# Side-chain substitutions in a minibinder for a cupin domain

The target is a cupin domain-containing protein from Desulfovibrionaceae: MKADLPAMISKLPEISMPMEEVKGYLIQGQTNQAIFFIAKAGTLLPDHTHAAQWGIIIDGEFEITINGKKTLYRKGDSYFIPENTVHSGYYVTDVISFDVFDDKNKFHIKP

The starting design is a 63-residue minibinder: EEEEEEEEEEEEEEFIIRIIYKKIKKLQKELKKAKKKKGGKKKVKPLKEQIRFLEDFLKDFLQ

Predicted starting complex, target first:
Amino acid sequence: MKADLPAMISKLPEISMPMEEVKGYLIQGQTNQAIFFIAKAGTLLPDHTHAAQWGIIIDGEFEITINGKKTLYRKGDSYFIPENTVHSGYYVTDVISFDVFDDKNKFHIKP
Amino acid sequence: EEEEEEEEEEEEEEFIIRIIYKKIKKLQKELKKAKKKKGGKKKVKPLKEQIRFLEDFLKDFLQ
């Protein structure tokens, strides 16, 4: 069963990202933003903070570092990053993830 | 052979919802264990926070 990506995803606006290696597609909520991220292997996300984030790996391997502690997440694994927690990320492989941020204004739709 | 037009216009939505419900169920199970374990009360609050976060998202997502 091949998902009909056009029905849901074609309605989802693409967000602006600071790099071409990561693309995101937004589901705008009233209190949060959910993003389908598609990222290329080798991309580093430097240390940053934001509102609380929950994510799940749909495909690939993604490494998150919090206070020097590295955790590798694989397909089916989920993670929760509390608000204002400094973390970095590294896409070990190409990754597809679904992430929810408790901030309704974090990401901005591409024109 | 039955040829039903199973339009999966919202298949992606159902997939996302299913993943999140599975996670909530896991967290609820972990929450029950944490409530029963000596010393597990430290884990109760973070687990409840995650569950609430995901439940709130589902409400928003489903409109």
């Amino acid at each position: 069963m091949k998902a009909d990506l056009p029905a849901m995803i074609s309605k989802l606006p693409e967000i602006s990202m600071p790099m071409e290696e990561v693309k995101g597609y937004l589901i705008q909520g009233q209190t949060n933003q959910a993003i389908f991220f598609i990222a290329k292997a080798g991309t580093l996300l430097p240390d940053h903070t934001h509102a609380a984030q929950w994510g799940i790996i749909i495909d690939g391997e993604f490494e998150i570092t919090i206070n020097g502690k590295k955790t590798l997440y694989r397909k089916g694994d989920s993670y929760f990053i509390p608000e204002n927690t400094v973390h970095s990320g590294y896409y070990v492989t190409d990754v597809i993830s679904f992430d929810v941020f408790d901030d309704k204004n974090k990401f901005h739709i591409k024109p | 052979e039955e040829e039903e037009e199973e339009e999966e216009e919202e298949e992606e939505e159902e997939f996302i919802i299913r993943i999140i419900y599975k996670k909530i169920k896991k967290l609820q199970k972990e929450l029950k264990k944490a409530k029963k374990k000596k010393g597990g009360k430290k884990k109760v609050k973070p687990l409840k926070e995650q569950i609430r976060f995901l439940e709130d998202f589902l409400k928003d997502f489903l409109q």

The site on the target centres on β-strands bearing nonpolar side chains, among them Phe36, Trp54, Phe80, Phe98 and Val100. Helical residues near the N-terminus and a polar loop from Gly29 to Asn32 complete it. Every structure and binding outcome described here is computed, not measured.

Each mutant is made from, and compared with, the best design so far, called the working design. At first this is the starting sequence, which cannot be placed reliably on the target.

## Arginine in place of Phe57

Phe57, in the binder's second helix, has no assignable partners as yet. With arginine there, the binder is predicted to bind less readily. Its position remains uncertain, so no contact explains the loss, and phenylalanine stays.

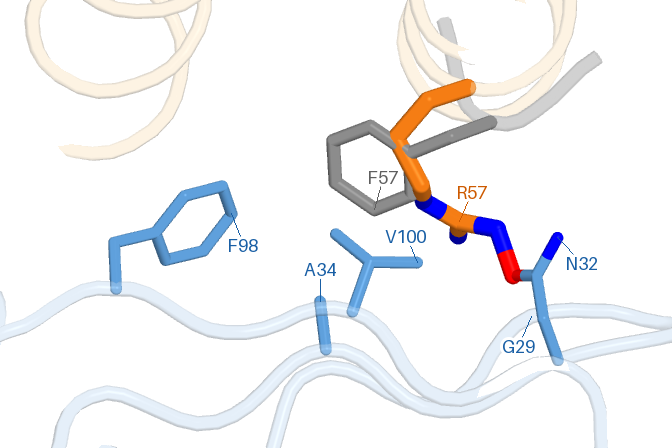
Arginine (orange) in place of binder Phe57 (gray), with target residues including Asn32, Phe98 and Val100 in blue. In every panel, a dashed line is a polar contact in that particular model; the text follows the consensus of the predictions, so the two can differ.

## Arginine in place of Glu11, leucine in place of Lys23

These substitutions reverse one charge and remove another in the binder's first helix. The mutant is predicted to be affinity-lowering. It has no dependable pose, and the two effects cannot be separated.

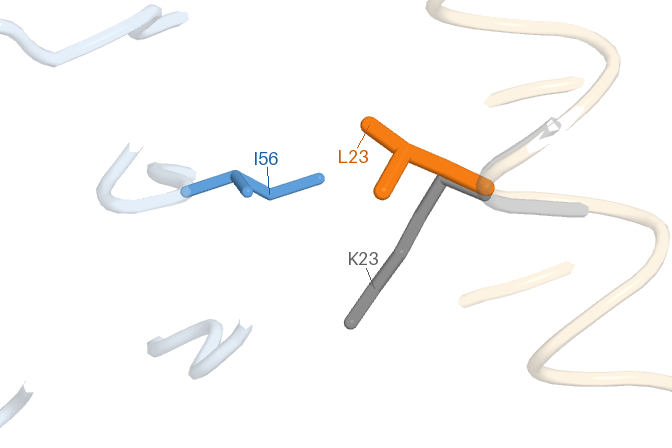
Leucine in place of binder Lys23, with the designs superposed beside target Ile56.

## Glutamate in place of Gln50, tyrosine in place of Leu54

When this acid and this aromatic ring enter the working design's second helix, predicted binding holds steady. There is still no defined interface to interpret, and neither substitution is kept.

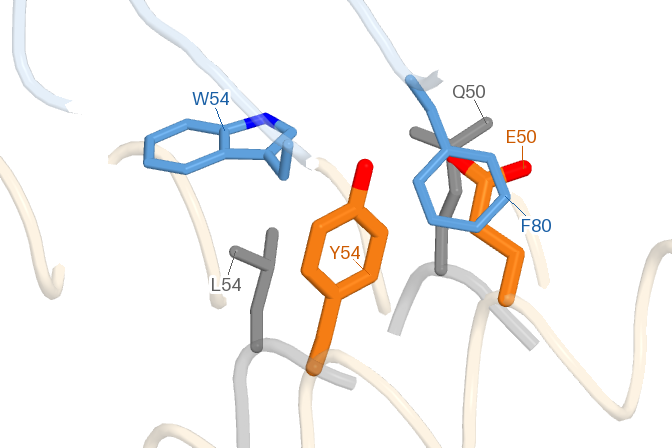
Glutamate and tyrosine in place of binder Gln50 and Leu54, near target Trp54 and Phe80.

## Asparagine in place of Glu12, alanine in place of Phe53

The first helix gives up a charge and the second a ring. Introduced into the binder, the pair gives a lower computed affinity. The loss of nonpolar surface may matter, but neither substitution is isolated and the pose is unresolved.

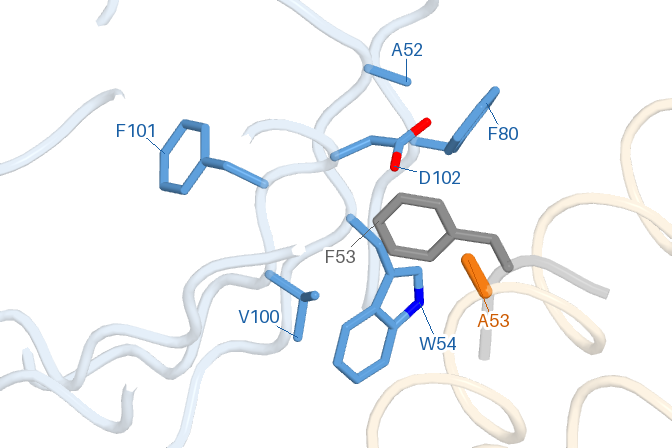
Alanine in place of binder Phe53, near target Trp54, Phe80 and Val100.

## Serine in place of Glu12, tyrosine in place of Asp60

Each helix trades a carboxylate for a side chain bearing a hydroxyl. The binder is now expected to bind less readily. With no trustworthy placement, the cause remains open.

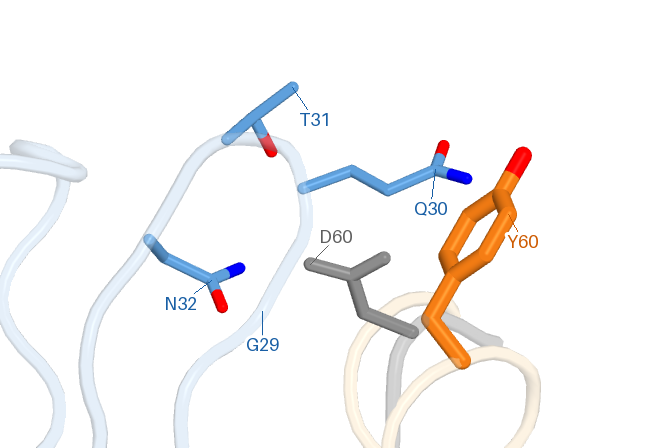
Tyrosine in place of binder Asp60, beside target residues Gly29 to Asn32.

## Tryptophan in place of Phe53

This substitution enlarges an aromatic side chain on the binder's second helix. The prediction classes it as affinity-lowering. Excess bulk is a possible cause, though there is no settled complex in which to check it.

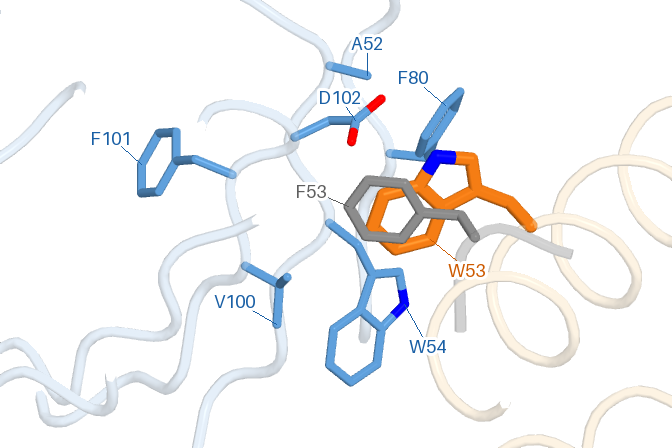
Tryptophan in place of binder Phe53, near target Trp54, Phe80 and Val100.

## Tyrosine in place of Phe53

When a hydroxyl is added to the same ring of the working design, modelled binding declines. Again no contacts can be assigned, and the starting sequence remains the working design.

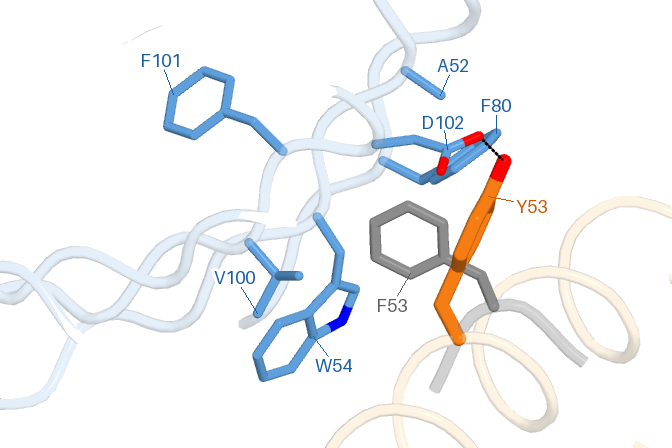
Tyrosine in place of binder Phe53, near target Ala52, Trp54 and Val100.

## Glutamine in place of Lys23

A neutral amide replaces a positive charge that has no defined partner. Introduced into the binder's first helix, it improves the predicted affinity.

The binder now takes a definite position, with Gln23 lying against target Trp54 and hydrogen-bonding to target Ser78. An amide plausibly suits this partly nonpolar spot because it costs less to withdraw from water than a charged amine. Gln23 is carried forward.

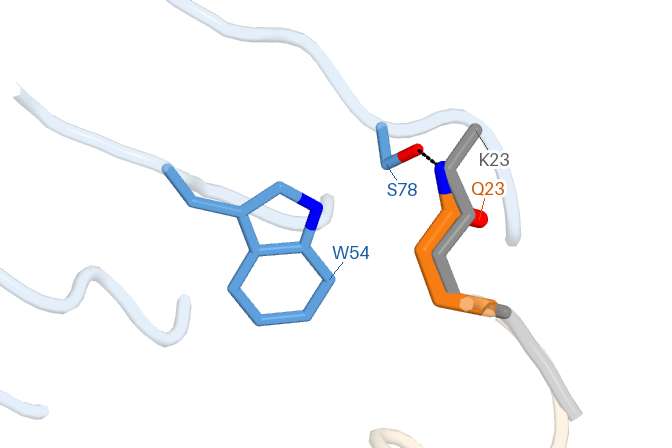
Glutamine in place of binder Lys23, with target Trp54 and Ser78.

## Glutamate in place of Phe57, tryptophan in place of Gln63

In the working design, Phe57 rests on target Asn32, Ala34, Phe98 and Val100, while the terminal Gln63 only grazes target Gln30. With both replaced, the binder is predicted to bind far less readily.

It can no longer be placed reliably. A carboxylate facing a mostly nonpolar patch is a likely cause, although the tryptophan may contribute.

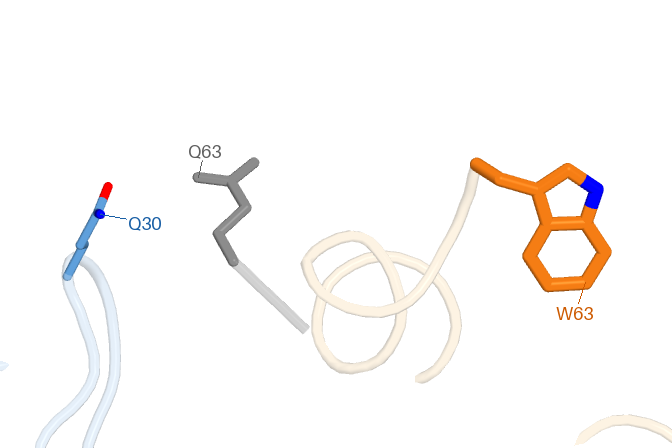
Tryptophan in place of binder Gln63, with the designs superposed beside target Gln30.

## Valine in place of Gln23

Binder Gln23 touches target Trp54 and Ser78, and valine is a shorter, nonpolar replacement. The mutant is modelled as strongly affinity-lowering.

The defined pose disappears. Valine cannot hydrogen-bond to the serine, but that need not be the cause: its β-branched side chain is also unfavourable in a helix and may fit awkwardly here.

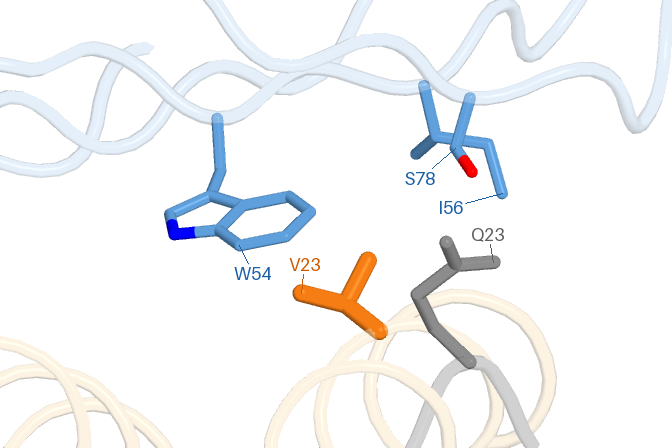
Valine in place of binder Gln23, near target Trp54, Ile56 and Ser78.

## Methionine in place of Glu12

Glu12, in the binder's first helix, leans on target Met8. When methionine is introduced into the working design, predicted binding improves greatly.

Met12 keeps that contact and also reaches target Ile9 and Phe36. All three partners are nonpolar, so a flexible, uncharged chain probably covers them better than a carboxylate, which prefers to stay hydrated. Met12 joins Gln23 in the working design.

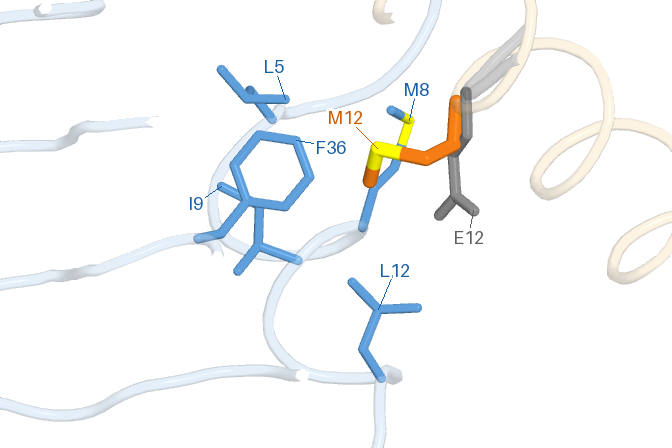
Methionine in place of binder Glu12, with target Met8, Ile9 and Phe36.

## Arginine in place of Glu8

One helical turn earlier, binder Glu8 forms a salt bridge with target Lys11. Introduced here, arginine compromises the computed affinity.

It finds no lasting partner, and the binder sits differently. The likely reason is that an attractive charge pair has become a repulsive one. Glu8 stays.

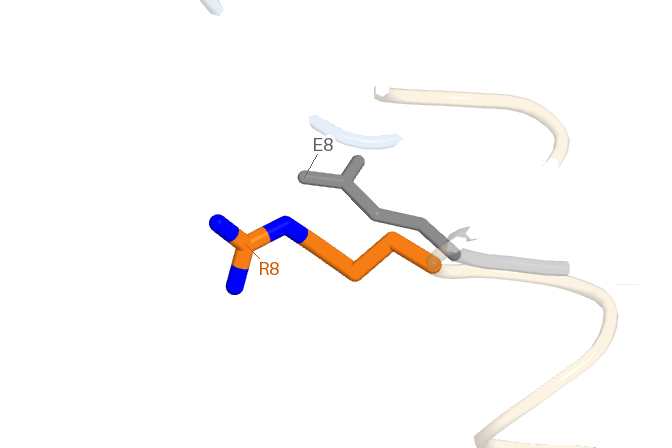
Arginine in place of binder Glu8, with the designs superposed and no target residue near enough to draw.

## Tyrosine in place of Phe53, with Met12 and Gln23 present

Binder Phe53 now nestles among target Ala52, Gln53, Trp54, Phe80, Val100 and Asp102. Given tyrosine instead, the binder is expected to bind far less readily.

Tyr53 hydrogen-bonds to the backbone of target Ala52 and Val100 and keeps much of the packing. Elsewhere, however, binder Glu49 leaves target Phe80, and binder Asp60 loses its hydrogen bonds to target Thr31. Accommodating the hydroxyl seems to disturb the second helix, so the new bonds may cost more than they return.

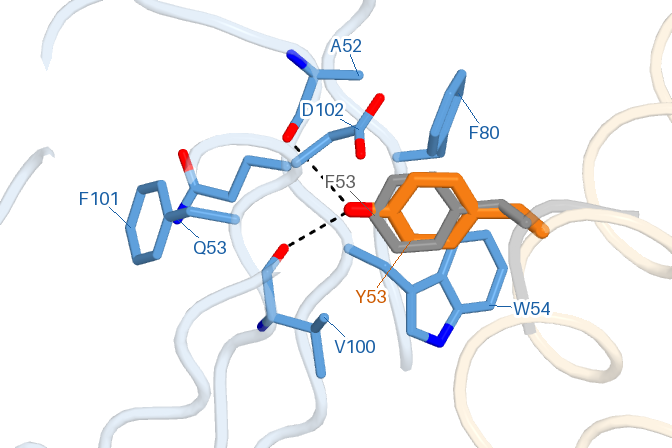
Tyrosine in place of binder Phe53, among target Ala52, Trp54, Phe80, Val100 and Asp102.

## Tryptophan in place of Phe57

Binder Phe57 covers target Asn32, Ala34, Phe98 and Val100. The tryptophan mutant is computed to be affinity-lowering.

The indole keeps these partners and adds a hydrogen bond to target Asn32, while binder Gln23 gains contact with target Ile56. Yet binder Phe53 parts from target Gln53, and binder Asp60 from target Gln30. The larger ring probably fits only by displacing its neighbours.

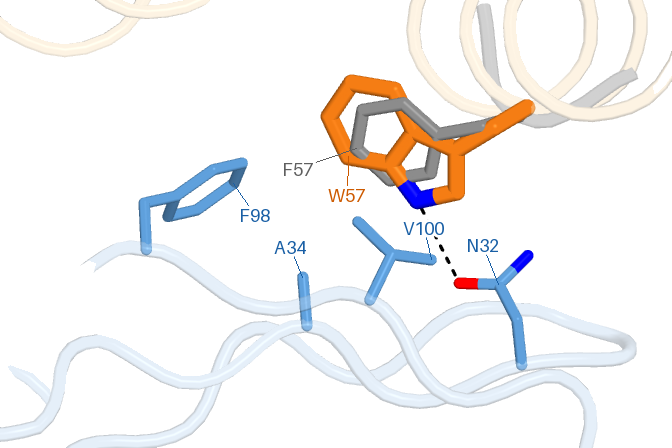
Tryptophan in place of binder Phe57, with target Asn32, Ala34, Phe98 and Val100.

## Methionine in place of Gln50

Gln50, on the binder's second helix, lies against target Phe80. When methionine takes its place in the working design, modelled binding declines sharply.

The pose changes, and Met50 meets target Asn32 and Val100, previously partners of binder Phe57. An extra nonpolar side chain may encourage a competing, poorer arrangement.

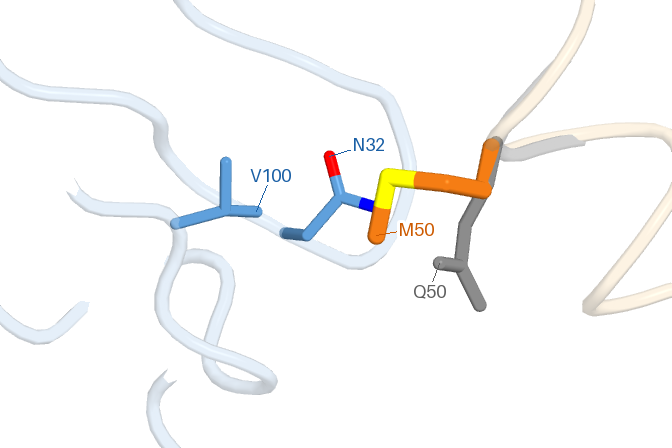
Methionine in place of binder Gln50, with the designs superposed near target Asn32 and Val100.

## Tyrosine in place of Phe15

Phe15, on the binder's first helix, contacts target Met1, Phe36 and Ile58. Introduced into the binder, tyrosine gives a much lower predicted affinity.

In an altered pose, Tyr15 touches target Ile58 and Lys75 and hydrogen-bonds to the backbone of target Gly76. The original nonpolar surroundings presumably offer the hydroxyl no partner. Phe15 is retained.

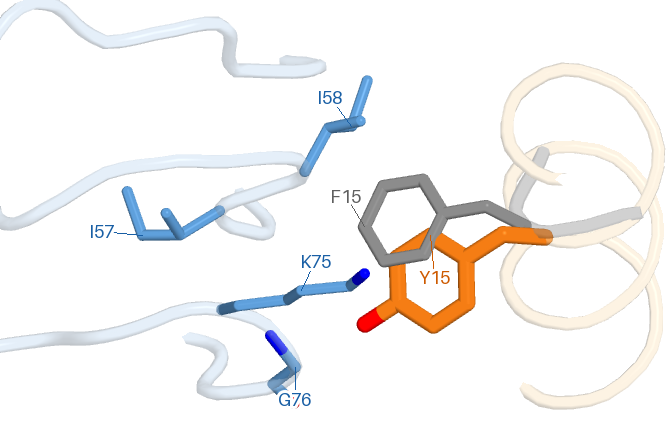
Tyrosine in place of binder Phe15, with the designs superposed near target Ile58, Lys75 and Gly76.

## Alanine in place of Gln23, proline in place of Leu54

Both original binder residues touch target Trp54, and Gln23 also bonds to target Ser78. Carrying the two substitutions, the binder is predicted to bind about as before.

Ala23 and Pro54 still touch the tryptophan, though the bond to the serine is gone. Binder Met12 and Phe15 gain target Pro6, and Met12 also reaches target Ile27. Meanwhile binder Phe53 and Asp60 lose target Gln53 and Gln30, respectively.

These shifts may offset one another, despite proline's tendency to disrupt helices. The serine bond appears dispensable in this pairing, which suggests that valine's difficulty at position 23 lies partly in its shape. Neither substitution is kept.

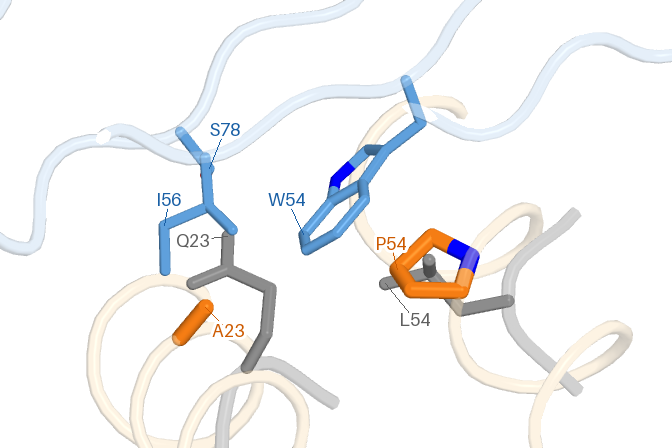
Alanine and proline in place of binder Gln23 and Leu54, near target Trp54, Ile56 and Ser78.

## Serine in place of Asp60

Binder Asp60 sits against target Gly29 and Gln30. It hydrogen-bonds to that loop through the backbone of Gln30 and Thr31 and the side chains of Thr31 and Asn32. The serine mutant is predicted to be affinity-lowering.

Ser60 merely brushes the loop. A short hydroxyl side chain probably cannot replace a carboxylate that accepts several hydrogen bonds at once. Asp60 stays.

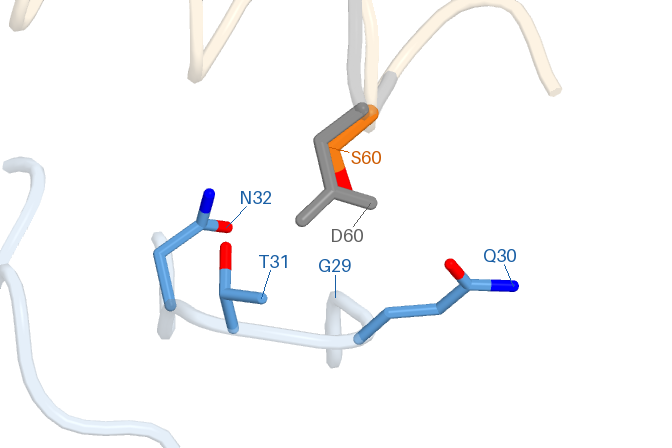
Serine in place of binder Asp60, beside target residues Gly29 to Asn32.

## Serine in place of Glu1, valine in place of Glu3

Neither of these glutamates at the binder's N-terminus makes lasting contact with the target. When both substitutions enter the working design, predicted binding improves.

The new residues have no steady partners either, so contacts do not explain the gain. Reduced repulsion within a very acidic stretch is one possibility. Neither substitution can be credited alone, and both are kept.

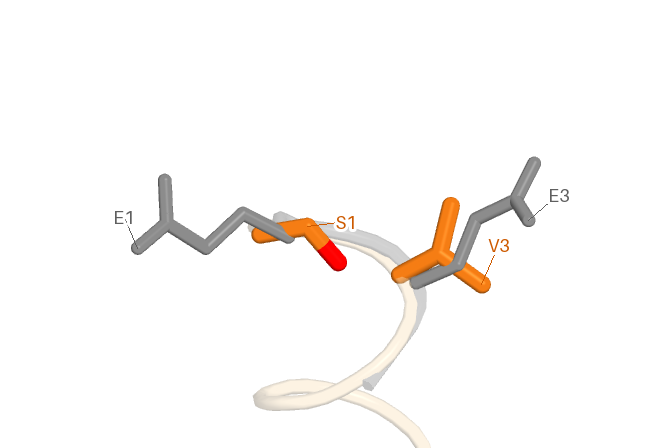
Serine and valine in place of binder Glu1 and Glu3, with no target residue near enough to draw.

## The resulting design

The best design overall combines Ser1, Val3, Met12 and Gln23: SEVEEEEEEEEMEEFIIRIIYKQIKKLQKELKKAKKKKGGKKKVKPLKEQIRFLEDFLKDFLQ

It is predicted to bind far better than the starting design, and its interface is modelled with confidence.

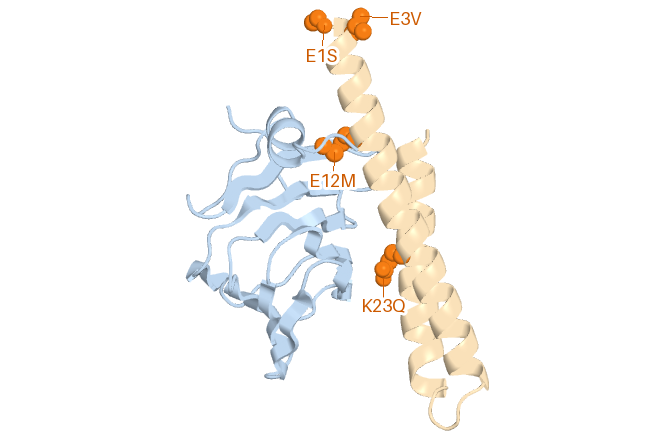
The final complex, with the target pale blue, the binder pale orange and the side chains that differ from the start as orange spheres.

## What this target wants from a binder

On the binder's first helix, the predictions favor nonpolar side chains at Met12, Phe15 and Ile16, all meeting target Phe36, and an acid at position 8 opposite target Lys11. Binder Ile20, Gln23 and Leu54 gather around target Trp54. At binder position 23, glutamine is preferred to lysine or valine, while alanine is tolerated alongside Pro54.

On the second helix, they favor phenylalanine at positions 53 and 57 against the target's strands, glutamine over methionine at 50, and aspartate at 60 to engage the target's polar loop. A less acidic binder N-terminus may also help.

The predictions weigh against adding a hydroxyl to binder Phe15 or Phe53, enlarging Phe53 or Phe57, placing a charge at position 57, reversing the charge of Glu8 and shortening Asp60. On this surface, an extra hydrogen bond is not expected to repay the disturbance of an aromatic ring that already fits.